Mutations in a nanobody against a large polyvalent protein associated domain-containing protein

Target, large polyvalent protein associated domain-containing protein: MSVTAEATRAIKKELKVLYPELKFSVSMRDYSVVNVILKEGDIDFKQYKTKEGEIYYTDDKRDYFNVNDCHIDSHWKGLARKIFKDILQIIYKHCGRHYDRNAGDMGADYAGWNYFIRVSVGSWCEPYVKKG

Starting nanobody binder (numbered sequentially, not by an antibody scheme): QVQLQESGGGLVQAGGSLRLSCAASGSISKFNSMTWYRQAPGKQREWVATMYTLIGPAYASSVEGRFTLSRDNAKNTVYLQMNSLKPEDTAVYYCNLRTPDGDYWGQGTQVTVSS

Co-folded model of the target and the binder:
Amino acid sequence: MSVTAEATRAIKKELKVLYPELKFSVSMRDYSVVNVILKEGDIDFKQYKTKEGEIYYTDDKRDYFNVNDCHIDSHWKGLARKIFKDILQIIYKHCGRHYDRNAGDMGADYAGWNYFIRVSVGSWCEPYVKKG
Amino acid sequence: QVQLQESGGGLVQAGGSLRLSCAASGSISKFNSMTWYRQAPGKQREWVATMYTLIGPAYASSVEGRFTLSRDNAKNTVYLQMNSLKPEDTAVYYCNLRTPDGDYWGQGTQVTVSS
Repeated sequence: MSVTAEATRAIKKELKVLYPELKFSVSMRDYSVVNVILKEGDIDFKQYKTKEGEIYYTDDKRDYFNVNDCHIDSHWKGLARKIFKDILQIIYKHCGRHYDRNAGDMGADYAGWNYFIRVSVGSWCEPYVKKG
Repeated sequence: QVQLQESGGGLVQAGGSLRLSCAASGSISKFNSMTWYRQAPGKQREWVATMYTLIGPAYASSVEGRFTLSRDNAKNTVYLQMNSLKPEDTAVYYCNLRTPDGDYWGQGTQVTVSS
């Protein structure tokens, strides 16, 4: 199993070391979904959208972003790109390969996701809190 | 313990190029990422670029398109190719290896870009 309570605790611990001024919630659902929520910190993420990111994340009134983990480089720039890629790297380290042409074992040519990733800045009922 | 050694800094005219190296003494499989920071006199340390082991690299907006990361796993070395250098790139460049057990830093290499 690639998504476990132990893996989520390890992810949260490593993120706290890497970004002590950011507050994360790391959780799992059904041993198949890993959630990383950036709850508060000293960074205004909205300023780091690329032109494509501005098109994709069109609702500037929301204090909540569901980060598309497949398009971090095209949607985000600067420090936000680094933070989101750091999160993905740490998830992959503890949960294992996210996409696998041969996932499912037997050496057959099989493609699929081994688990699902949700990364967000804030959440629906708890928007991201910008400190200072 | 991991030790990091930067090299490749120097004096160059604006528009020129330099290639920085960060050599690690420990196993390359021990680090998740290797990051270049820079610090000009009297300024805060600034993130420049990060090389990852499992995903593609990331660059600060001020250097994207001009700086390129690469690695040589056989030599446990990460390179920062710096093209189209500007006076604003003048700084001491540090490599950093962040692990769950803490940070490791090199001593820094000076880059000076003259007009």

All structures here are computer models, and all effects on binding are predicted by scoring them, not measured.

Mutant 1. The binder mutation p.Lys30Asp reverses the charge of a CDR1 residue that has no stable contact with the target. The mutant outperforms the starting design in silico by a wide margin and becomes the current lead. Asp30 has no stable contact either, so direct interactions do not explain the gain. An acidic side chain may simply suit this lysine-rich face of the target better.

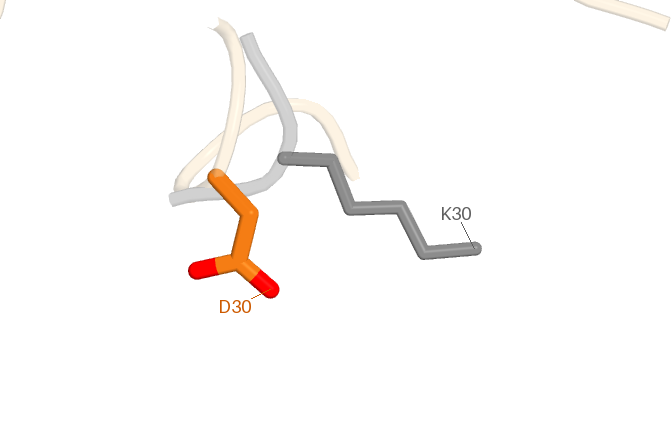
Close-up of p.Lys30Asp, with the old side chain gray and the new one orange; target residues, blue in close-ups, are too distant to appear here. Each close-up shows one of several predicted models, with close polar atoms joined by dashes; the text follows the consensus of the predictions, so the two can differ.

Mutant 2. In CDR3, p.Asp101Glu lengthens an acidic side chain that makes no lasting contact with the target. The mutation is predicted to be neutral and is not kept. Glu101 also finds no partner, which probably explains why an extra methylene with the same charge matters so little.

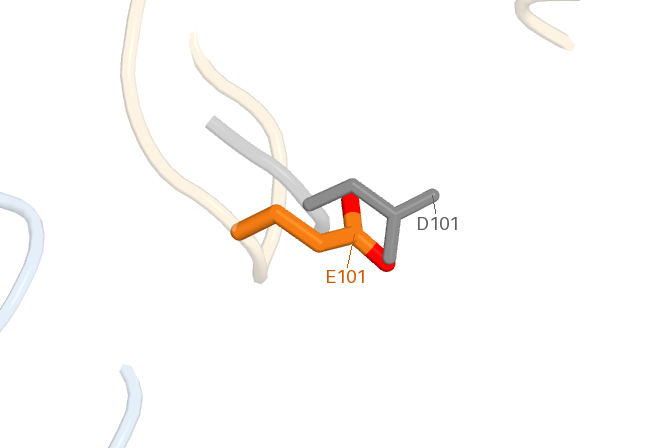
Close-up of p.Asp101Glu, with the earlier binder overlaid on the new pose and no target residue in range.

Mutant 3. The pair p.Thr53Val/p.Asp101Glu repeats that CDR3 change and alters CDR2, where Thr53 hydrogen-bonds to target Gln89. It is far inferior by the score, and the current lead stands. The mutant cannot be placed reliably on the target. Since p.Asp101Glu alone is neutral, the likely cause is valine, which has threonine's shape but lacks its hydrogen-bonding hydroxyl.

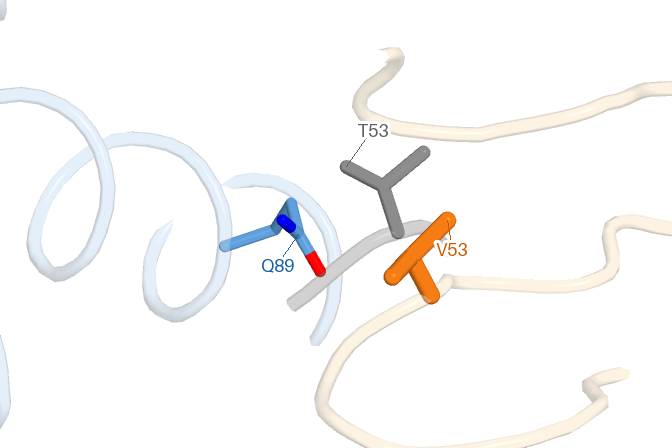
The p.Thr53Val site beside target Gln89.

Mutant 4. Both mutations in p.Tyr52Asn/p.Tyr59Phe fall in CDR2. Tyr52 lies against target Lys85, Asp86 and Gln89, and hydrogen-bonds to the Asp86 side chain and the backbone of Lys82 and Asp86. The backbone of binder Tyr59 bonds to target Arg81. The pair is predicted to be strongly deleterious and is dropped. No dependable binding mode emerges. Asparagine probably cannot match tyrosine's reach, whereas phenylalanine could keep a backbone bond, but neither mutation is tested alone.

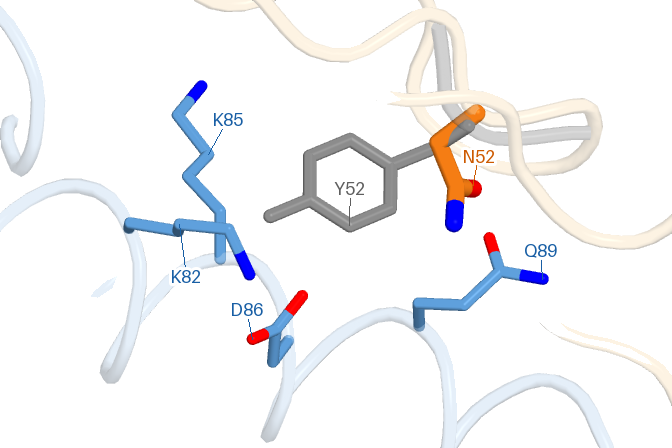
Overlay of p.Tyr52Asn on the current lead's pose, with target Lys82, Lys85, Asp86 and Gln89.

Mutant 5. The combination p.Asn32Asp/p.Ala58Pro/p.Arg98Phe spans all three CDRs. Asn32 hydrogen-bonds to target Lys93 and, through its backbone, to Gln89. Ala58 rests on target Lys85, while Arg98 touches target Leu18 and sits near the like charge of Lys82. The mutant underperforms badly in silico and is set aside. Its position on the target is uncertain, so contacts cannot distinguish among the added charge, the constrained backbone and the new aromatic ring as causes.

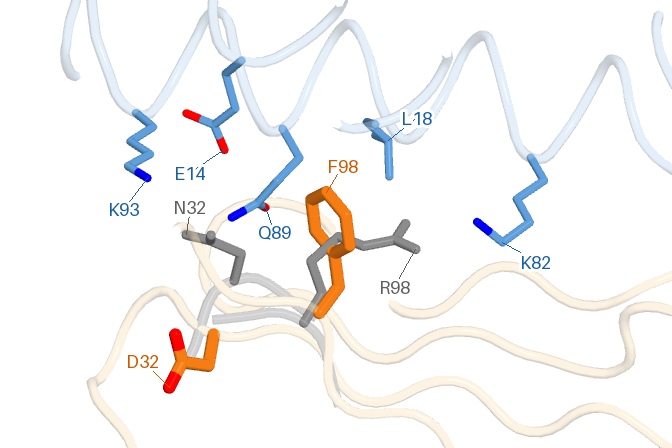
Overlay of p.Asn32Asp/p.Arg98Phe on the current lead's pose, with target Glu14, Leu18, Lys82, Gln89 and Lys93.

Mutant 6. In p.Asn32Arg/p.Thr53Pro/p.Pro100Ile, the residues replaced are Asn32, bonded to target Gln89 and Lys93, Thr53, bonded to Gln89, and CDR3 Pro100, which only grazes Lys93. By the score, it is much inferior to the current lead. There is no trustworthy complex to inspect. Arginine might be repelled by Lys93, and proline might distort CDR2, but the effects cannot be separated.

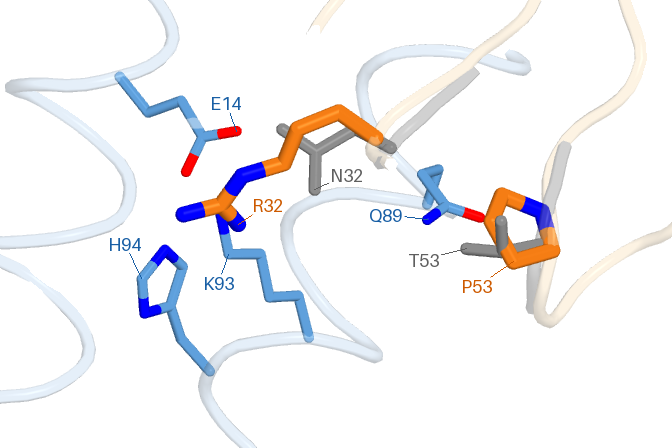
Overlay of p.Asn32Arg/p.Thr53Pro on the current lead's pose, with target Glu14, Gln89, Lys93 and His94.

Mutant 7. The single mutation p.Ile55Gln puts a polar amide in CDR2, where isoleucine nestles against Lys85, Gln89 and Tyr92 on a target helix. It is predicted to be highly deleterious, so Ile55 stays. The mutant has no well-defined placement. The likely inference is that the tyrosine ring and the aliphatic stems of Lys85 and Gln89 need a well-fitting hydrophobic partner.

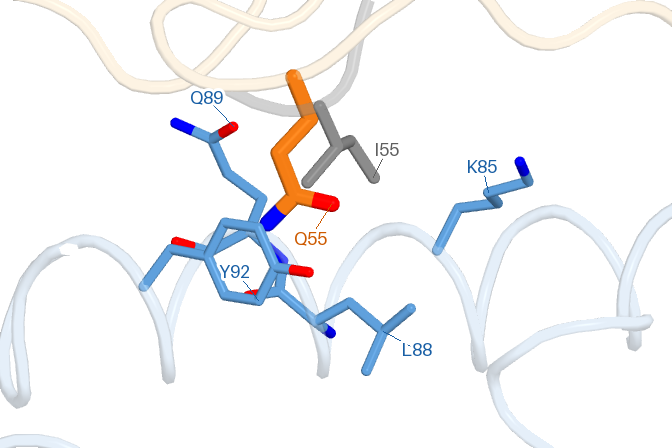
Overlay of p.Ile55Gln on the current lead's pose, with target Lys85, Leu88, Gln89 and Tyr92.

Mutant 8. With p.Tyr52Thr/p.Ile55Leu, the residue bonded to target Lys82 and Asp86 becomes smaller, and the one against Lys85, Gln89 and Tyr92 changes its branching. In silico, the pair greatly underperforms the current lead. No reliable interface is modelled. Threonine is probably too short to stand in for tyrosine, and whether leucine alone would be tolerated remains unknown.

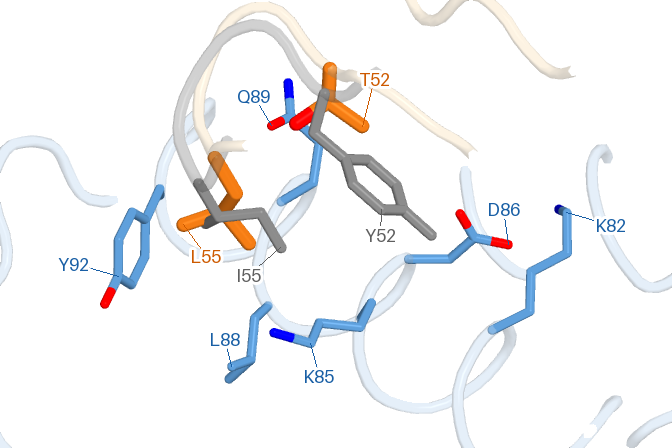
Overlay of p.Tyr52Thr/p.Ile55Leu on the current lead's pose, with target Lys82, Lys85, Asp86, Gln89 and Tyr92.

Mutant 9. The set p.Tyr52Phe/p.Ile55Ser/p.Arg98Lys removes the hydroxyl from the tyrosine bonded to target Asp86, puts a small polar residue where isoleucine meets target Tyr92, and keeps a positive charge beside target Leu18 and Lys82. It is far inferior by the score and is discarded. Its docking is unresolved. Lost hydrogen bonding and lost hydrophobic bulk are both plausible causes, the latter in line with mutant 7.

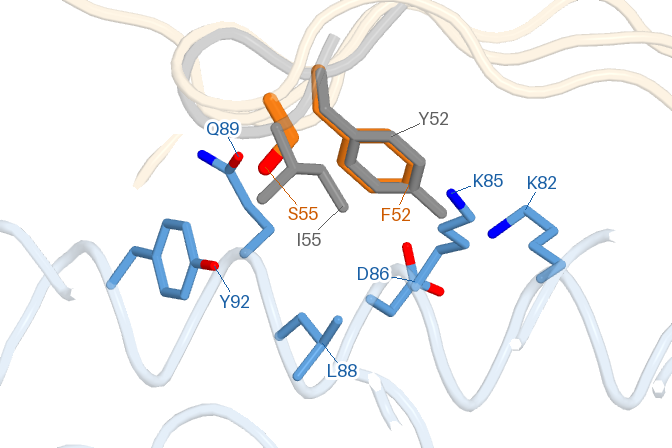
Overlay of p.Tyr52Phe/p.Ile55Ser on the current lead's pose, with target Lys82, Lys85, Asp86, Gln89 and Tyr92.

Mutant 10. All of p.Leu54Arg/p.Ile55Gln/p.Tyr59Trp lies in CDR2. Leu54 contacts target Gln89, Tyr92 and Lys93, with a backbone hydrogen bond to Gln89. Ile55 sits alongside it, and the Tyr59 backbone bonds to target Arg81. The prediction is strongly deleterious, leaving the current lead unchanged. No credible pose results. Because p.Ile55Gln causes a large loss by itself, this says little about the other mutations.

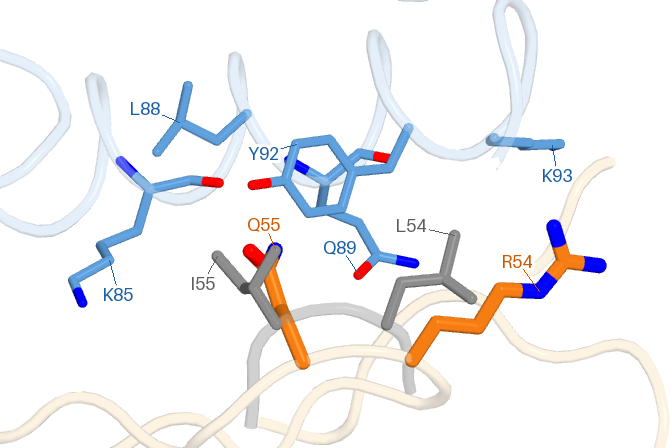
Overlay of p.Leu54Arg/p.Ile55Gln on the current lead's pose, with target Lys85, Leu88, Gln89, Tyr92 and Lys93.

Mutant 11. Also in CDR2, p.Thr50Ala/p.Leu54Tyr trims a threonine that just brushes target Lys82 and enlarges the leucine lying on target Gln89, Tyr92 and Lys93. The mutant underperforms severely in silico and is not retained. Its binding geometry is undetermined. A rigid ring may be too bulky for the leucine's place, although a contribution from Ala50 cannot be excluded.

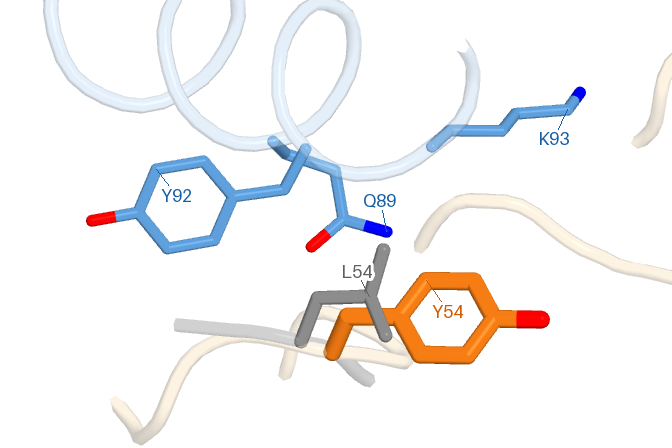
Overlay of p.Leu54Tyr on the current lead's pose, with target Gln89, Tyr92 and Lys93.

Mutant 12. In CDR3, p.Pro100Gly swaps a rigid residue for a flexible one at a glancing contact with target Lys93. The mutant is about level with the current lead by the score and is not adopted. Gly100 touches Lys93 just as lightly. Binder Asp30 gains a salt bridge to Lys93, while Tyr52 loses its bond to the target Asp86 backbone, and these shifts may cancel.

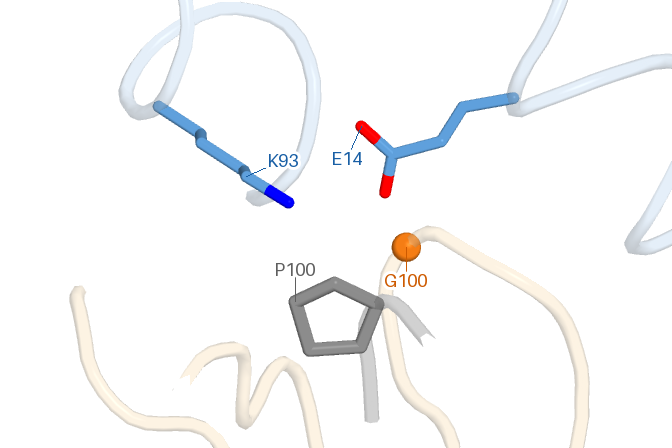
The p.Pro100Gly site with target Glu14 and Lys93.

Mutant 13. The combination p.Ala58Asp/p.Arg98His/p.Pro100Ala changes the CDR2 alanine on target Lys85, the CDR3 arginine near target Leu18 and Lys82, and the proline that skims target Lys93. It is predicted to be strongly beneficial and becomes the current lead. Asp58 forms salt bridges with target Arg81 and Lys85, despite the nearby like charge of Asp73. His98 hydrogen-bonds to the target Glu14 backbone and lies against Leu18 and Ile90, while Ala100 meets Glu14. Binder Thr35 and Tyr37 now contact target Lys82, Tyr37 with a hydrogen bond, although binder Tyr59 and Glu64 lose their bonds to Arg81. Better charge matching is a likely reason, since an acid joins basic partners and an arginine leaves the vicinity of Lys82, but no single mutation can take the credit.

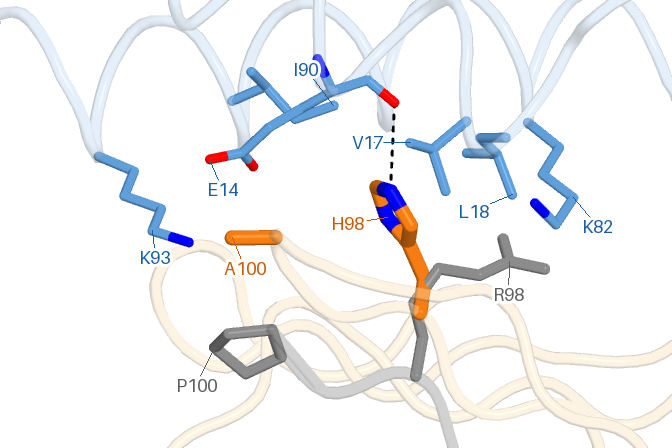
The p.Arg98His/p.Pro100Ala sites with target Glu14, Val17, Leu18, Lys82, Ile90 and Lys93.

Mutant 14. In CDR3, p.Asp101Glu/p.Asp103Asn alters Asp101, which has no persistent partner, and Asp103, which only just reaches target Val17 and Leu18. The mutant is superior by the score, and both mutations pass into the current lead. Asn103 settles against Val17 and Leu18 and hydrogen-bonds to the Leu18 backbone. Glu101 grazes Val17, and His98 adds contact with target Glu14. A neutral amide probably suits this hydrophobic patch better than a carboxylate. Mutant 2 also points toward Asn103 as the cause, though it tests Glu101 in a different CDR3.

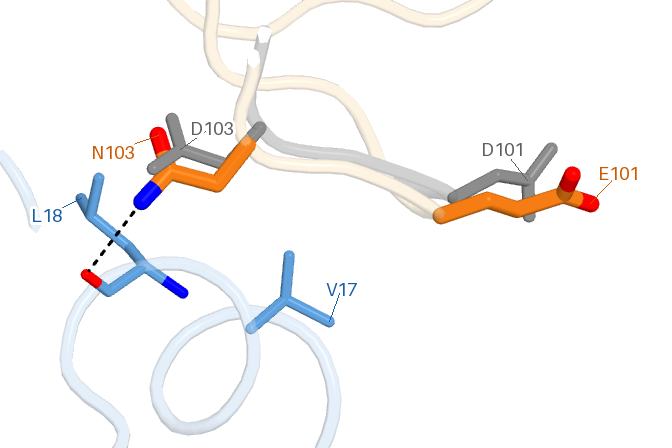
The p.Asp101Glu/p.Asp103Asn sites with target Val17 and Leu18.

Mutant 15. The pair p.Asp30Leu/p.His98Tyr replaces Asp30, which now forms a salt bridge with target Lys93 near the like charge of Glu14, and His98, which bonds to the Glu14 backbone and contacts Glu14, Leu18 and Ile90. It underperforms the current lead in silico by a large margin. Leu30 has no stable contact. Tyr98 keeps Leu18 and Ile90 but bonds to the Glu14 side chain instead. Binder Asn32 loses a hydrogen bond to Glu14, and Ala100 and Asn103 lose their packing with Glu14 and Val17, respectively. The missing salt bridge, displacement of CDR3 by the larger ring, or both may be responsible.

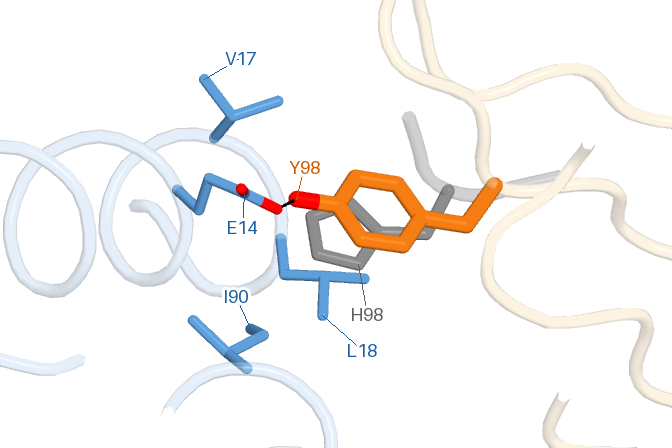
The p.His98Tyr site with target Glu14, Val17, Leu18 and Ile90.

Mutant 16. The set p.Leu54Ile/p.Ile55Pro/p.Ala100Pro alters both CDR2 and CDR3. Leu54 and Ile55 together cover target Lys85, Leu88, Gln89, Tyr92 and Lys93, each with a backbone bond to Gln89, and Ala100 rests on target Glu14. The set is predicted to be very deleterious and is not kept. Ile54 and Pro55 scarcely reach Gln89, and Pro100 only brushes Lys93. Binder Asn32 and Thr53 lose their bonds to Gln89, and Tyr52 its bond to the target Asp86 backbone. Proline lacks a backbone NH and may, with the altered branching next door, unseat CDR2, though the mutations are not tested separately.

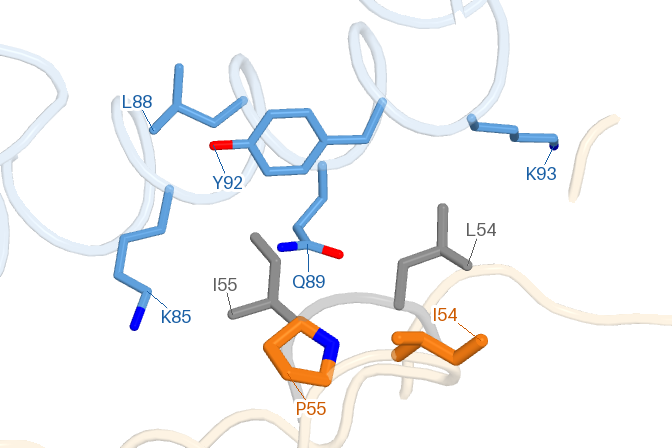
The p.Leu54Ile/p.Ile55Pro sites with target Lys85, Leu88, Gln89, Tyr92 and Lys93.

The best design overall is mutant 14, which carries p.Lys30Asp/p.Ala58Asp/p.Arg98His/p.Pro100Ala/p.Asp101Glu/p.Asp103Asn. It is far superior to the starting design by the score, and its interface is predicted with confidence.

Final sequence: QVQLQESGGGLVQAGGSLRLSCAASGSISDFNSMTWYRQAPGKQREWVATMYTLIGPDYASSVEGRFTLSRDNAKNTVYLQMNSLKPEDTAVYYCNLHTAEGNYWGQGTQVTVSS

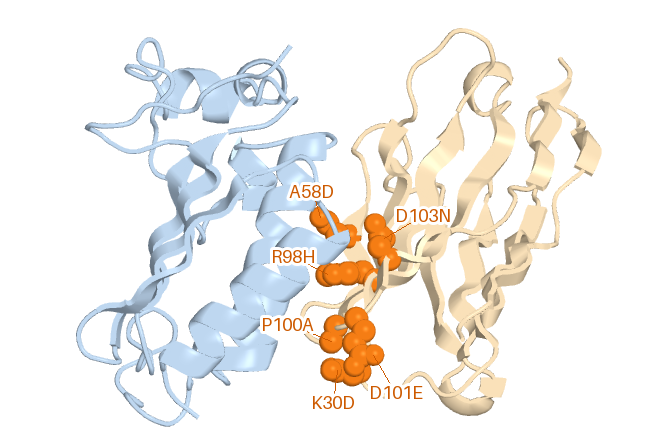
The final complex, with the target pale blue, the binder pale orange and side chains that differ from the start as orange spheres.

Against this target, the predictions favor a CDR2 that fits closely along the helix from Lys82 to Lys93. That means an aromatic ring with a hydroxyl at binder position 52, a small hydrogen-bonding residue at 53, and aliphatic leucine and isoleucine at 54 and 55. Target Gln89 is the hub, bonded by Thr53 and the backbones of Asn32, Leu54 and Ile55. The evidence is most direct for Ile55 and Thr53, while the rest comes from contacts and combined mutations.

Around this core, the predictions favor acidic residues at binder positions 30 and 58, facing target Lys93, Arg81 and Lys85, with framework Tyr37 and Trp47 against target Lys82. In CDR3 they favor compact, largely uncharged His98, Ala100 and Asn103 on the target patch of Glu14, Val17, Leu18 and Ile90, while position 101 accepts either acid. They disfavor lysine at 30, loss of the hydroxyl at 53 and a polar residue at 55. On the weaker evidence of combined mutations, they also disfavor smaller residues at 52, bulkier ones at 54, large aromatic rings at 98 and new prolines in CDR2.